An aspartate on an exposed helix stood out at this site on bacterial acylphosphatase: the starting nanobody wrapped its CDR2 backbone around it, while CDR3 lay against a neighboring strand. All structures and binding effects described here were computed, and none was tested experimentally.

Target: MTIQNHRLHAFVSGKVQGVFYRASTEEQAKRIGLNGWVRNLTDGRVELVAVGDEDKLKQLLDWCYKGPENASVKDIHAVWDNTSEIYDDFKQRETC

Starting nanobody: QVQLVESGGGLVQAGGSLRLSCAASGLTISDYLLGWFRQAPGKEREFVAAIGYFGTTNYADSVKGRFTISRDNSKNTQYLQMNSLKPEDTAVYYCAALSWGSLRNPGSYDYWGQGTQVTVSS

Computed backbone of the complex, before any changes:
């Protein structure tokens, strides 16, 4: 028997770098009660992983389509799966 | 069996409005991201609008400010309110449901309606 959480893995495109998207995602994930990480990609996208309750993950994904005030989200590629990995916080990771 | 059935299409003068409905059966729309696409003769199916689980919307630039997508999970139905219609909006409009993938890529969508014709006369 494996204990697994729901996992959202998403790639956000549009005007999403240099507009506080990562910091705002961190804030929203913490407010909702989700753990994971967010980072910029060198191709201009933002990548995130969030782990937790399915309804909370759906709340985060909905927020990600809006983003902070100065962001302009064009699309999100979202993948759902399950994981046994445990995160104890939500934080920004370095650009990859 | 999954069915998405569009209704509300028709002929309208430029500047007019139409409201499209998409009723679902065989699936529970609260589990899906929902979208509308359109296809004019000789053109590829193009993204129009999408709506998230809790009402966050995303629109193609060509319809922003004129079209409004909505969902009513209790009626298992999504809607597209189309205002200030232009002849360029003439197309067959399709509703669709997505479990994962990209909102704007028609290839990501799991289920499609049969389409409803919208014709905007000048």
């Amino acid at each position: 028997m494996t204990i697994q959480n729901h996992r959202l893995h998403a790639f956000v495109s549009g005007k999403v770098q240099g507009v506080f998207y990562r910091a705002s995602t961190e804030e929203q994930a913490k407010r909702i009660g989700l753990n994971g990480w967010v980072r910029n990609l060198t191709d201009g996208r933002v990548e995130l992983v969030a782990v937790g309750d399915e309804d909370k993950l759906k709340q985060l994904l909905d927020w990600c389509y809006k983003g902070p005030e100065n962001a302009s989200v064009k699309d999100i590629h979202a993948v759902w799966d399950n994981t046994s990995e445990i995160y104890d916080d939500f934080k920004q990771r370095e650009t990859c | 069996q999954v069915q998405l059935v569009e209704s509300g299409g028709g002929l309208v003068q430029a500047g007019g409005s139409l409201r499209l409905s998409c009723a679902a059966s065989g699936l529970t729309i609260s589990d899906y991201l929902l979208g509308w696409f359109r296809q004019a003769p000789g053109k590829e199916r193009e993204f129009v609008a999408a709506i998230g689980y809790f009402g966050t919307t995303n629109y193609a630039d060509s319809v922003k400010g004129r079209f409004t997508i909505s969902r009513d999970n209790s009626k298992n139905t999504q809607y597209l309110q189309m205002n200030s219609l232009k002849p360029e909006d003439t197309a067959v409009y399709y509703c669709a449901a997505l479990s994962w993938g990209s909102l704007r890529n028609p290839g990501s969508y799991d289920y499609w309606g049969q389409g409803t014709q919208v014709t905007v006369s000048s």

That aspartate was target Asp62. Numbering is sequential along each chain and follows no antibody scheme. Each round's swaps were made on the template, meaning the best nanobody so far.

## Round 1: Gly52Val + Gly101Tyr

Gly52 in CDR2 grazed target Asp62, and Gly101 in CDR3 brushed target Ile76 and Ala78. The double swap was a poorer predicted binder and was dropped. Val52 rested against target Asp62 and Tyr65, while Tyr101 found no consistent partner. Either glycine may have lacked room for a side chain.

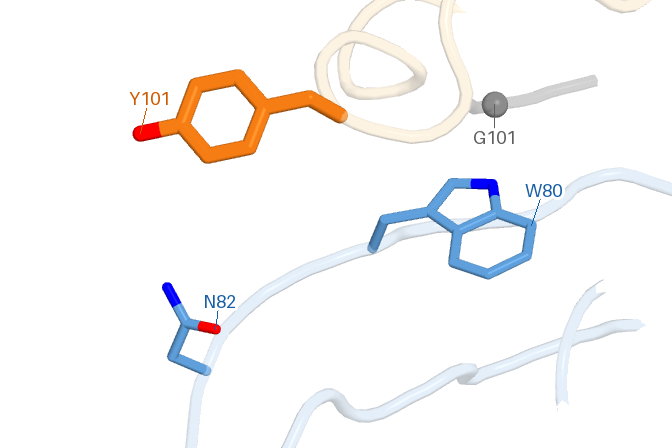
Gly101Tyr near target Trp80 and Asn82, with the old binder overlaid on the new pose (old side chain gray, new orange, target blue). The close-ups each come from a single predicted structure, whose polar contacts are dashed; the description keeps to bonds found in a majority of the models.

## Round 2: Ser102Leu

Ser102 in CDR3 made only glancing contact with target Asp75 and Ile76. With leucine there, predicted binding was reduced, so the template stood. The variant could not be placed reliably, leaving the cause unclear.

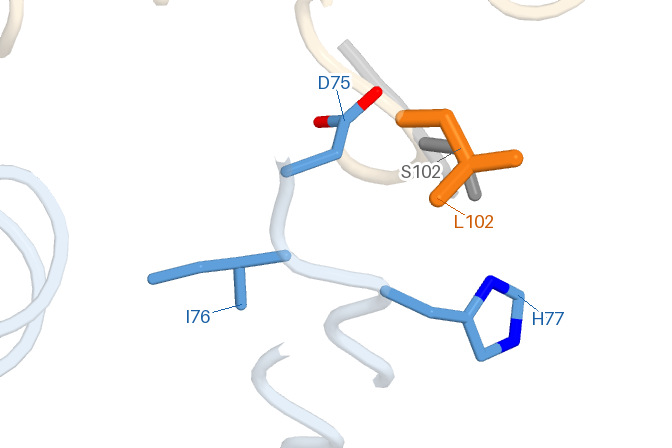
Ser102Leu beside target Asp75, Ile76 and His77.

## Round 3: Ser30Thr + Tyr53Leu

Ser30 in CDR1 just reached target Lys58. Tyr53 in CDR2 lay against target Lys58 and Asp62, hydrogen bonding to the latter through its backbone. The pair was predicted to destabilize the complex greatly and was discarded. No dependable binding geometry emerged; loss of the aromatic ring is a plausible cause, though the swaps were not separated.

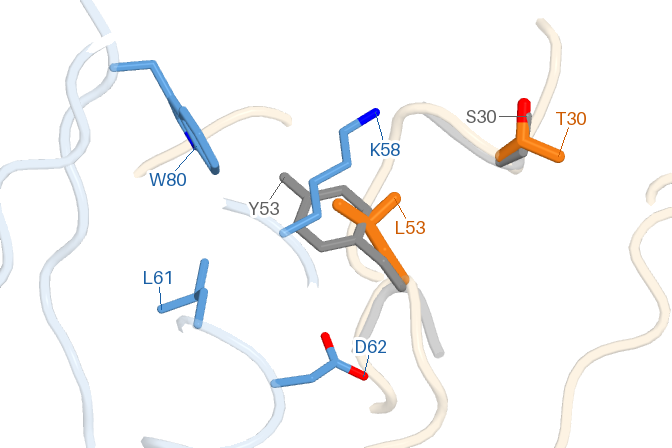
Ser30Thr + Tyr53Leu overlaid on the earlier pose, with target Lys58, Leu61, Asp62 and Trp80.

## Round 4: Asn58Lys

The binder's Asn58, in CDR2, skimmed target Tyr65. Lysine improved predicted binding and entered the template. It lay along target Tyr65 and Val73 and hydrogen bonded to the Val73 backbone, probably because its longer chain could reach a carbonyl that asparagine could not. In CDR3, the backbones of Ser99 and Arg104 also gained hydrogen bonds to target Trp80 and Asp75, respectively.

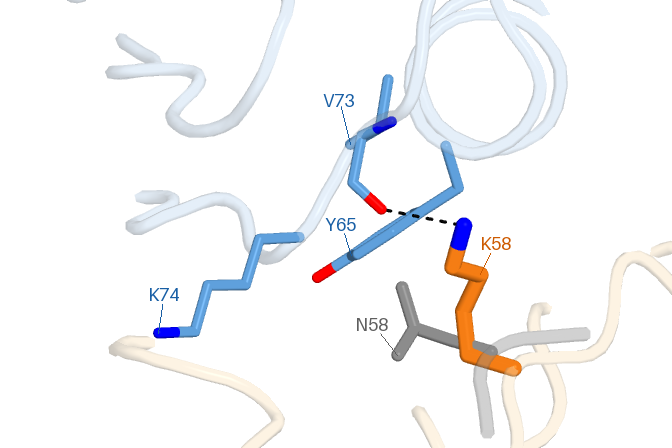
Asn58Lys with target Tyr65, Val73 and Lys74.

## Round 5: Gly55Asp + Trp100Phe

Gly55 in CDR2 made a backbone hydrogen bond to target Asp62, and Trp100 in CDR3 leaned on target Val79. Predicted binding was essentially unchanged, and neither swap was kept. Asp55 preserved the backbone bond, while Phe100 only brushed target Ala78, Val79 and Trp80. Unless the effects cancelled, neither original residue seemed essential.

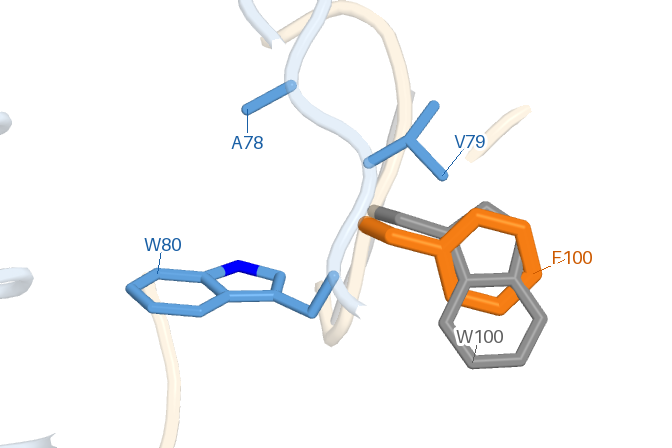
Trp100Phe with target Ala78, Val79 and Trp80.

## Round 6: Tyr53Asp

Binder Tyr53 now sat against target Lys58 and Trp80, its backbone still bonded to Asp62. Aspartate made a far poorer predicted binder, with no reliable placement, and was rejected. It removed a broad packing surface and may also have been repelled by target Asp62.

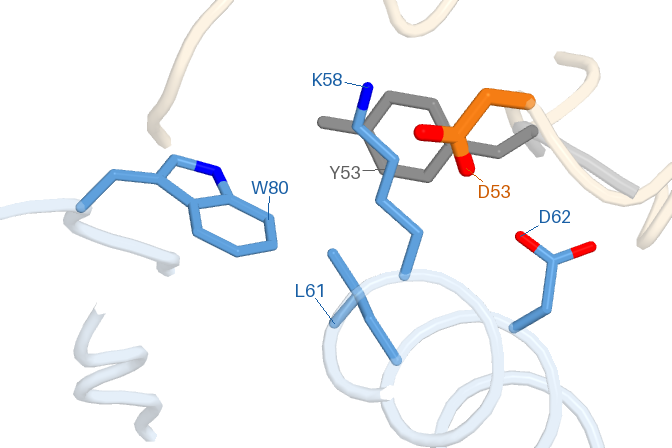
Tyr53Asp overlaid on the earlier pose, with target Lys58, Leu61, Asp62 and Trp80.

## Round 7: Leu33Ile + Ser102Leu

Leu33 in CDR1 lightly touched target Leu61 and Tyr65, and binder Ser102 now hydrogen bonded to target His77. Together the swaps were predicted to stabilize the complex, and both were carried forward. Ile33 settled against target Tyr65, and Leu102 against Asp75 and His77, so added packing may have outweighed the lost bond. Since Ser102Leu alone had fared worse in round 2, its effect probably depended on binder Ile33 or Lys58, or else Ile33 supplied the gain.

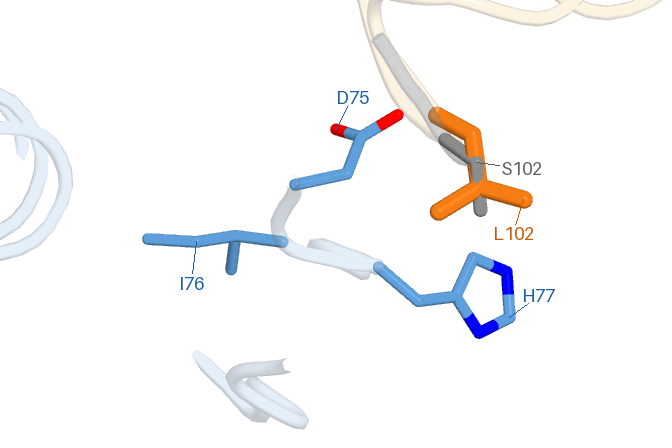
Ser102Leu with target Asp75, Ile76 and His77.

## Round 8: Lys58Met + Leu102His

Binder Lys58 hydrogen bonded to the backbones of target Tyr65 and Val73, while Leu102 covered target Asp75 and His77. Predicted binding was sharply reduced, and the template stayed. Met58 contacted the same residues but could not donate hydrogen bonds. His102 kept the packing and bonded to both its partners, yet binder Tyr53 and Ser99 lost their contacts with target Trp80. Losing the lysine's amine may have been costly, although neither swap was isolated.

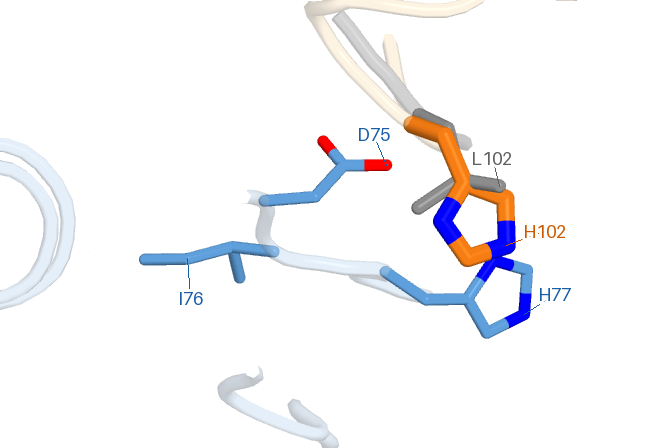
Leu102His with target Asp75, Ile76 and His77.

## Round 9: Tyr53Val

Binder Tyr53 still bridged target Lys58 and Trp80 and bonded to Asp62. Valine was predicted to destabilize the complex severely and was not kept. Its binding mode was uncertain; a short, branched side chain presumably could not span the surface the ring had covered.

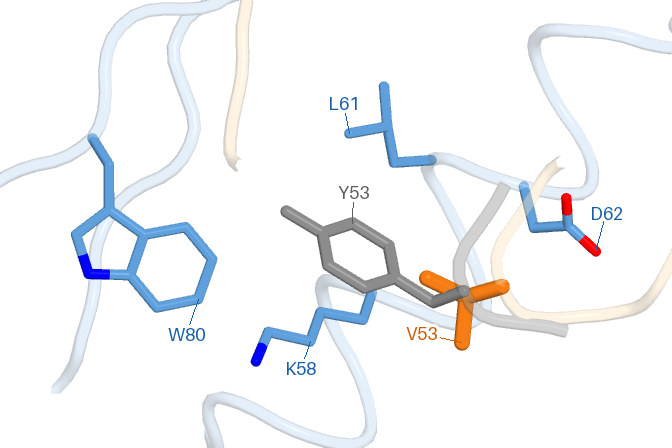
Tyr53Val with target Lys58, Leu61, Asp62 and Trp80.

## Round 10: Trp100Glu

In this template, Trp100 only skirted the target strand from His77 to Trp80. The glutamate variant was a far better predicted binder and became the template. Glu100 nestled against target Val79 and hydrogen bonded to the Trp80 backbone, although binder Tyr53 lost its Trp80 packing. A carboxylate can accept a bond from an exposed backbone NH, which likely suited this strand better than a loosely seated indole.

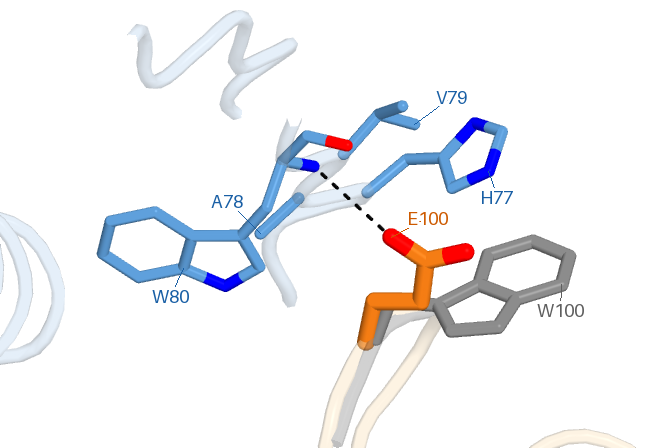
Trp100Glu with target His77, Ala78, Val79 and Trp80.

## Round 11: Tyr53Gln

Binder Tyr53 retained its packing against target Lys58 and its backbone bond to Asp62. Glutamine greatly reduced predicted binding and was dropped. It kept both contacts, but other binder residues suffered: Gly55 lost its bond to target Asp62, Lys58 its bond to target Tyr65, and Glu100 its packing against target Val79. The ring may therefore have helped seat the wider interface.

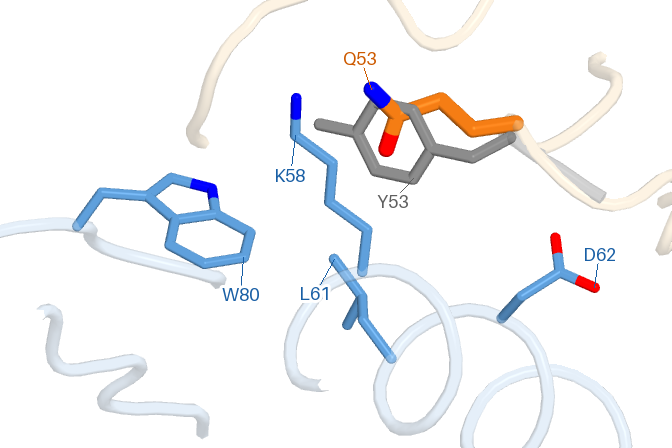
Tyr53Gln with target Lys58, Leu61, Asp62 and Trp80.

## Round 12: Gly101Tyr

Binder Gly101 now shared a backbone-to-backbone hydrogen bond with target Ala78. Tyrosine gave a much poorer predicted binder, so glycine stayed. No trustworthy pose resulted, and the closely paired backbones probably left no space for a ring.

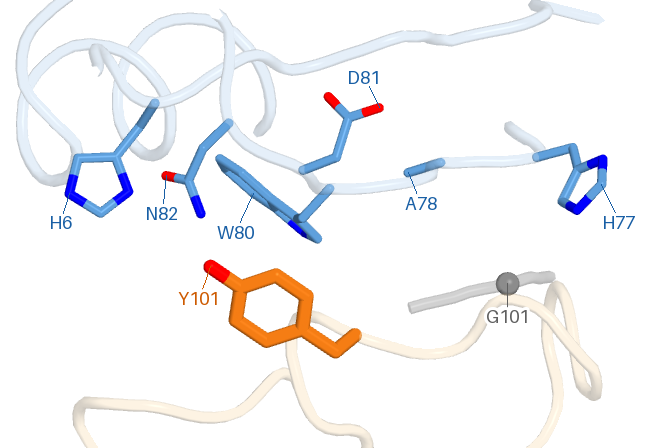
Gly101Tyr overlaid on the earlier pose, with target residues including His77, Ala78 and Trp80.

## Round 13: Thr56Asn

Thr56 in CDR2 hydrogen bonded to target Asp62 through both backbone and side chain, and fitted against Asp62, Tyr65 and Lys66. Asparagine was predicted to destabilize the complex and was set aside. It kept the bonds involving backbone atoms and the Lys66 contact, but lost the bond between side chains and the remaining packing. Threonine's compact pairing of hydroxyl and methyl apparently matched this helix better.

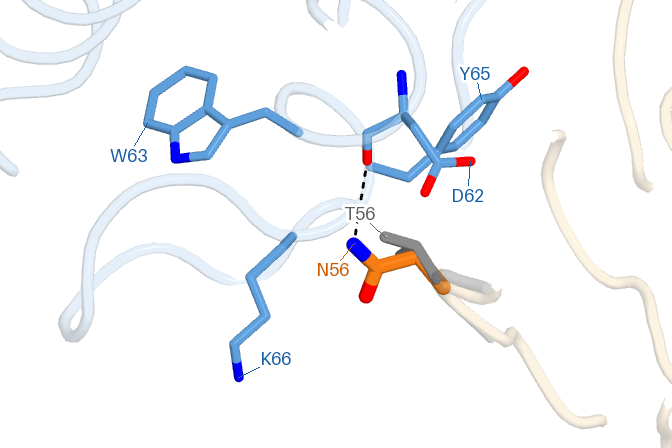
Thr56Asn with target Asp62, Trp63, Tyr65 and Lys66.

## Round 14: Tyr53Ser

The template's Tyr53 lay along target Lys58, with its backbone bonded to Asp62. Predicted binding was heavily reduced with serine, and tyrosine remained. The bond survived but the packing vanished, suggesting that a hydroxyl without the ring was insufficient.

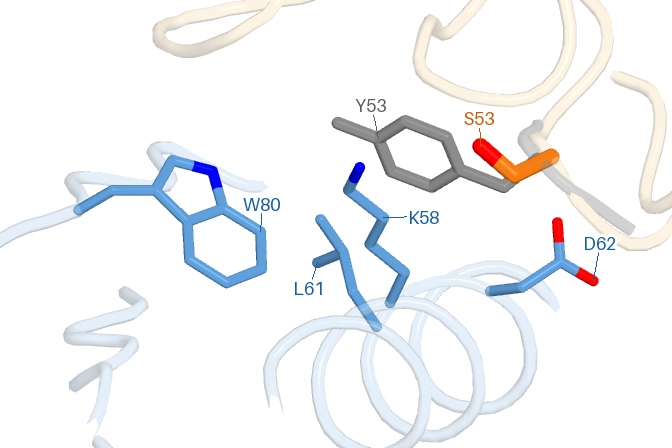
Tyr53Ser with target Lys58, Leu61, Asp62 and Trp80.

## Round 15: Arg104Gln

Arg104 in CDR3 rested on target Lys74 and Asp75, bonding to the Lys74 backbone and, through its own backbone, to Asp75. Glutamine left predicted binding about the same, so the template kept arginine. Both bonds and the Asp75 packing persisted, though the Lys74 packing went, as did binder Lys58's bond to target Tyr65. Hydrogen bonding seemed to matter more here than charge.

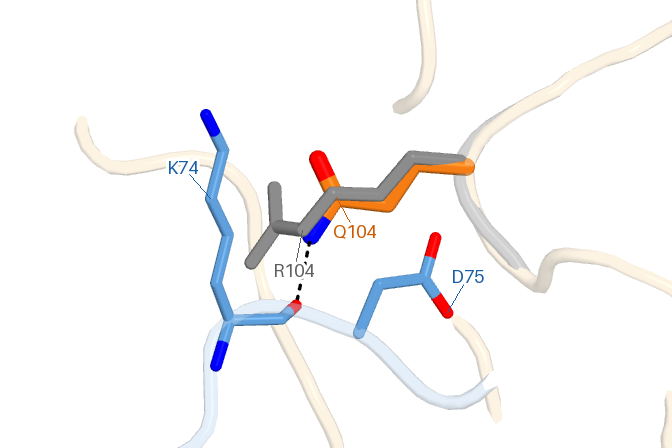
Arg104Gln with target Lys74 and Asp75.

## Round 16: Gly101Trp

Binder Gly101 was still paired with the backbone of target Ala78. Tryptophan was predicted to destabilize the complex strongly and was rejected. The variant had no well-defined placement, plausibly because the indole crowded the strand or the loop needed glycine's flexibility.

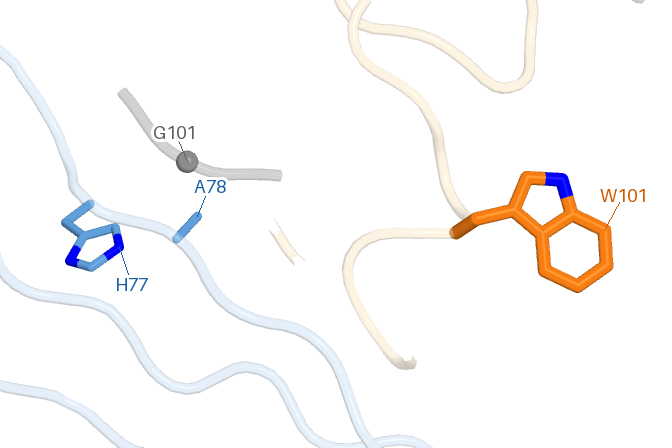
Gly101Trp overlaid on the earlier pose, with target His77 and Ala78.

## What this target wants from a binder

The best design came from round 10. It carried Leu33Ile + Asn58Lys + Trp100Glu + Ser102Leu and was a far better predicted binder than the start, with a confidently modeled interface.

Final nanobody: QVQLVESGGGLVQAGGSLRLSCAASGLTISDYILGWFRQAPGKEREFVAAIGYFGTTKYADSVKGRFTISRDNSKNTQYLQMNSLKPEDTAVYYCAALSEGLLRNPGSYDYWGQGTQVTVSS

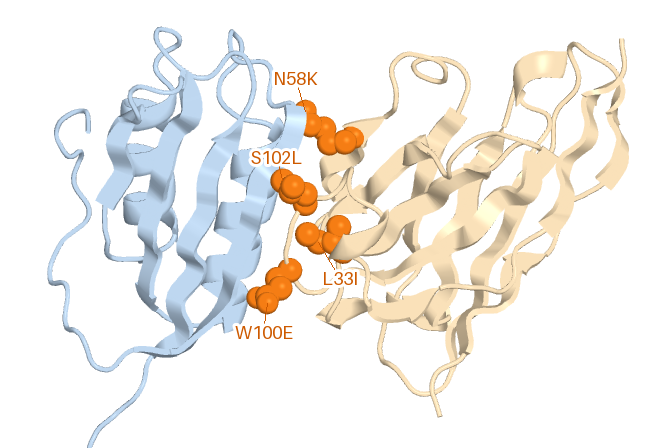
The final complex, with the target pale blue, the binder pale orange and side chains that differ from the start as orange spheres.

Along the helix, the predictions favored a CDR2 backbone cradling target Asp62 through Tyr53, Phe54, Gly55 and Thr56, with both rings against target Lys58 and threonine adding a side-chain bond. They also favored a long donor, binder Lys58, reaching the backbones of target Tyr65 and Val73.

Along the strand, they favored CDR3 hydrogen bonds involving backbone atoms: Glu100 as an acceptor for target Trp80, Gly101 paired with target Ala78, and arginine or glutamine at 104 beside target Lys74 and Asp75. The binder's aliphatic Ile33 and Leu102, covering target Tyr65, Asp75 and His77, were supported only as a pair.

The predictions argued against bulky rings at binder position 101, asparagine at 56, and Lys58Met + Leu102His together. They most consistently disfavored replacing Tyr53 with a nonaromatic residue, though no other aromatic was tried there.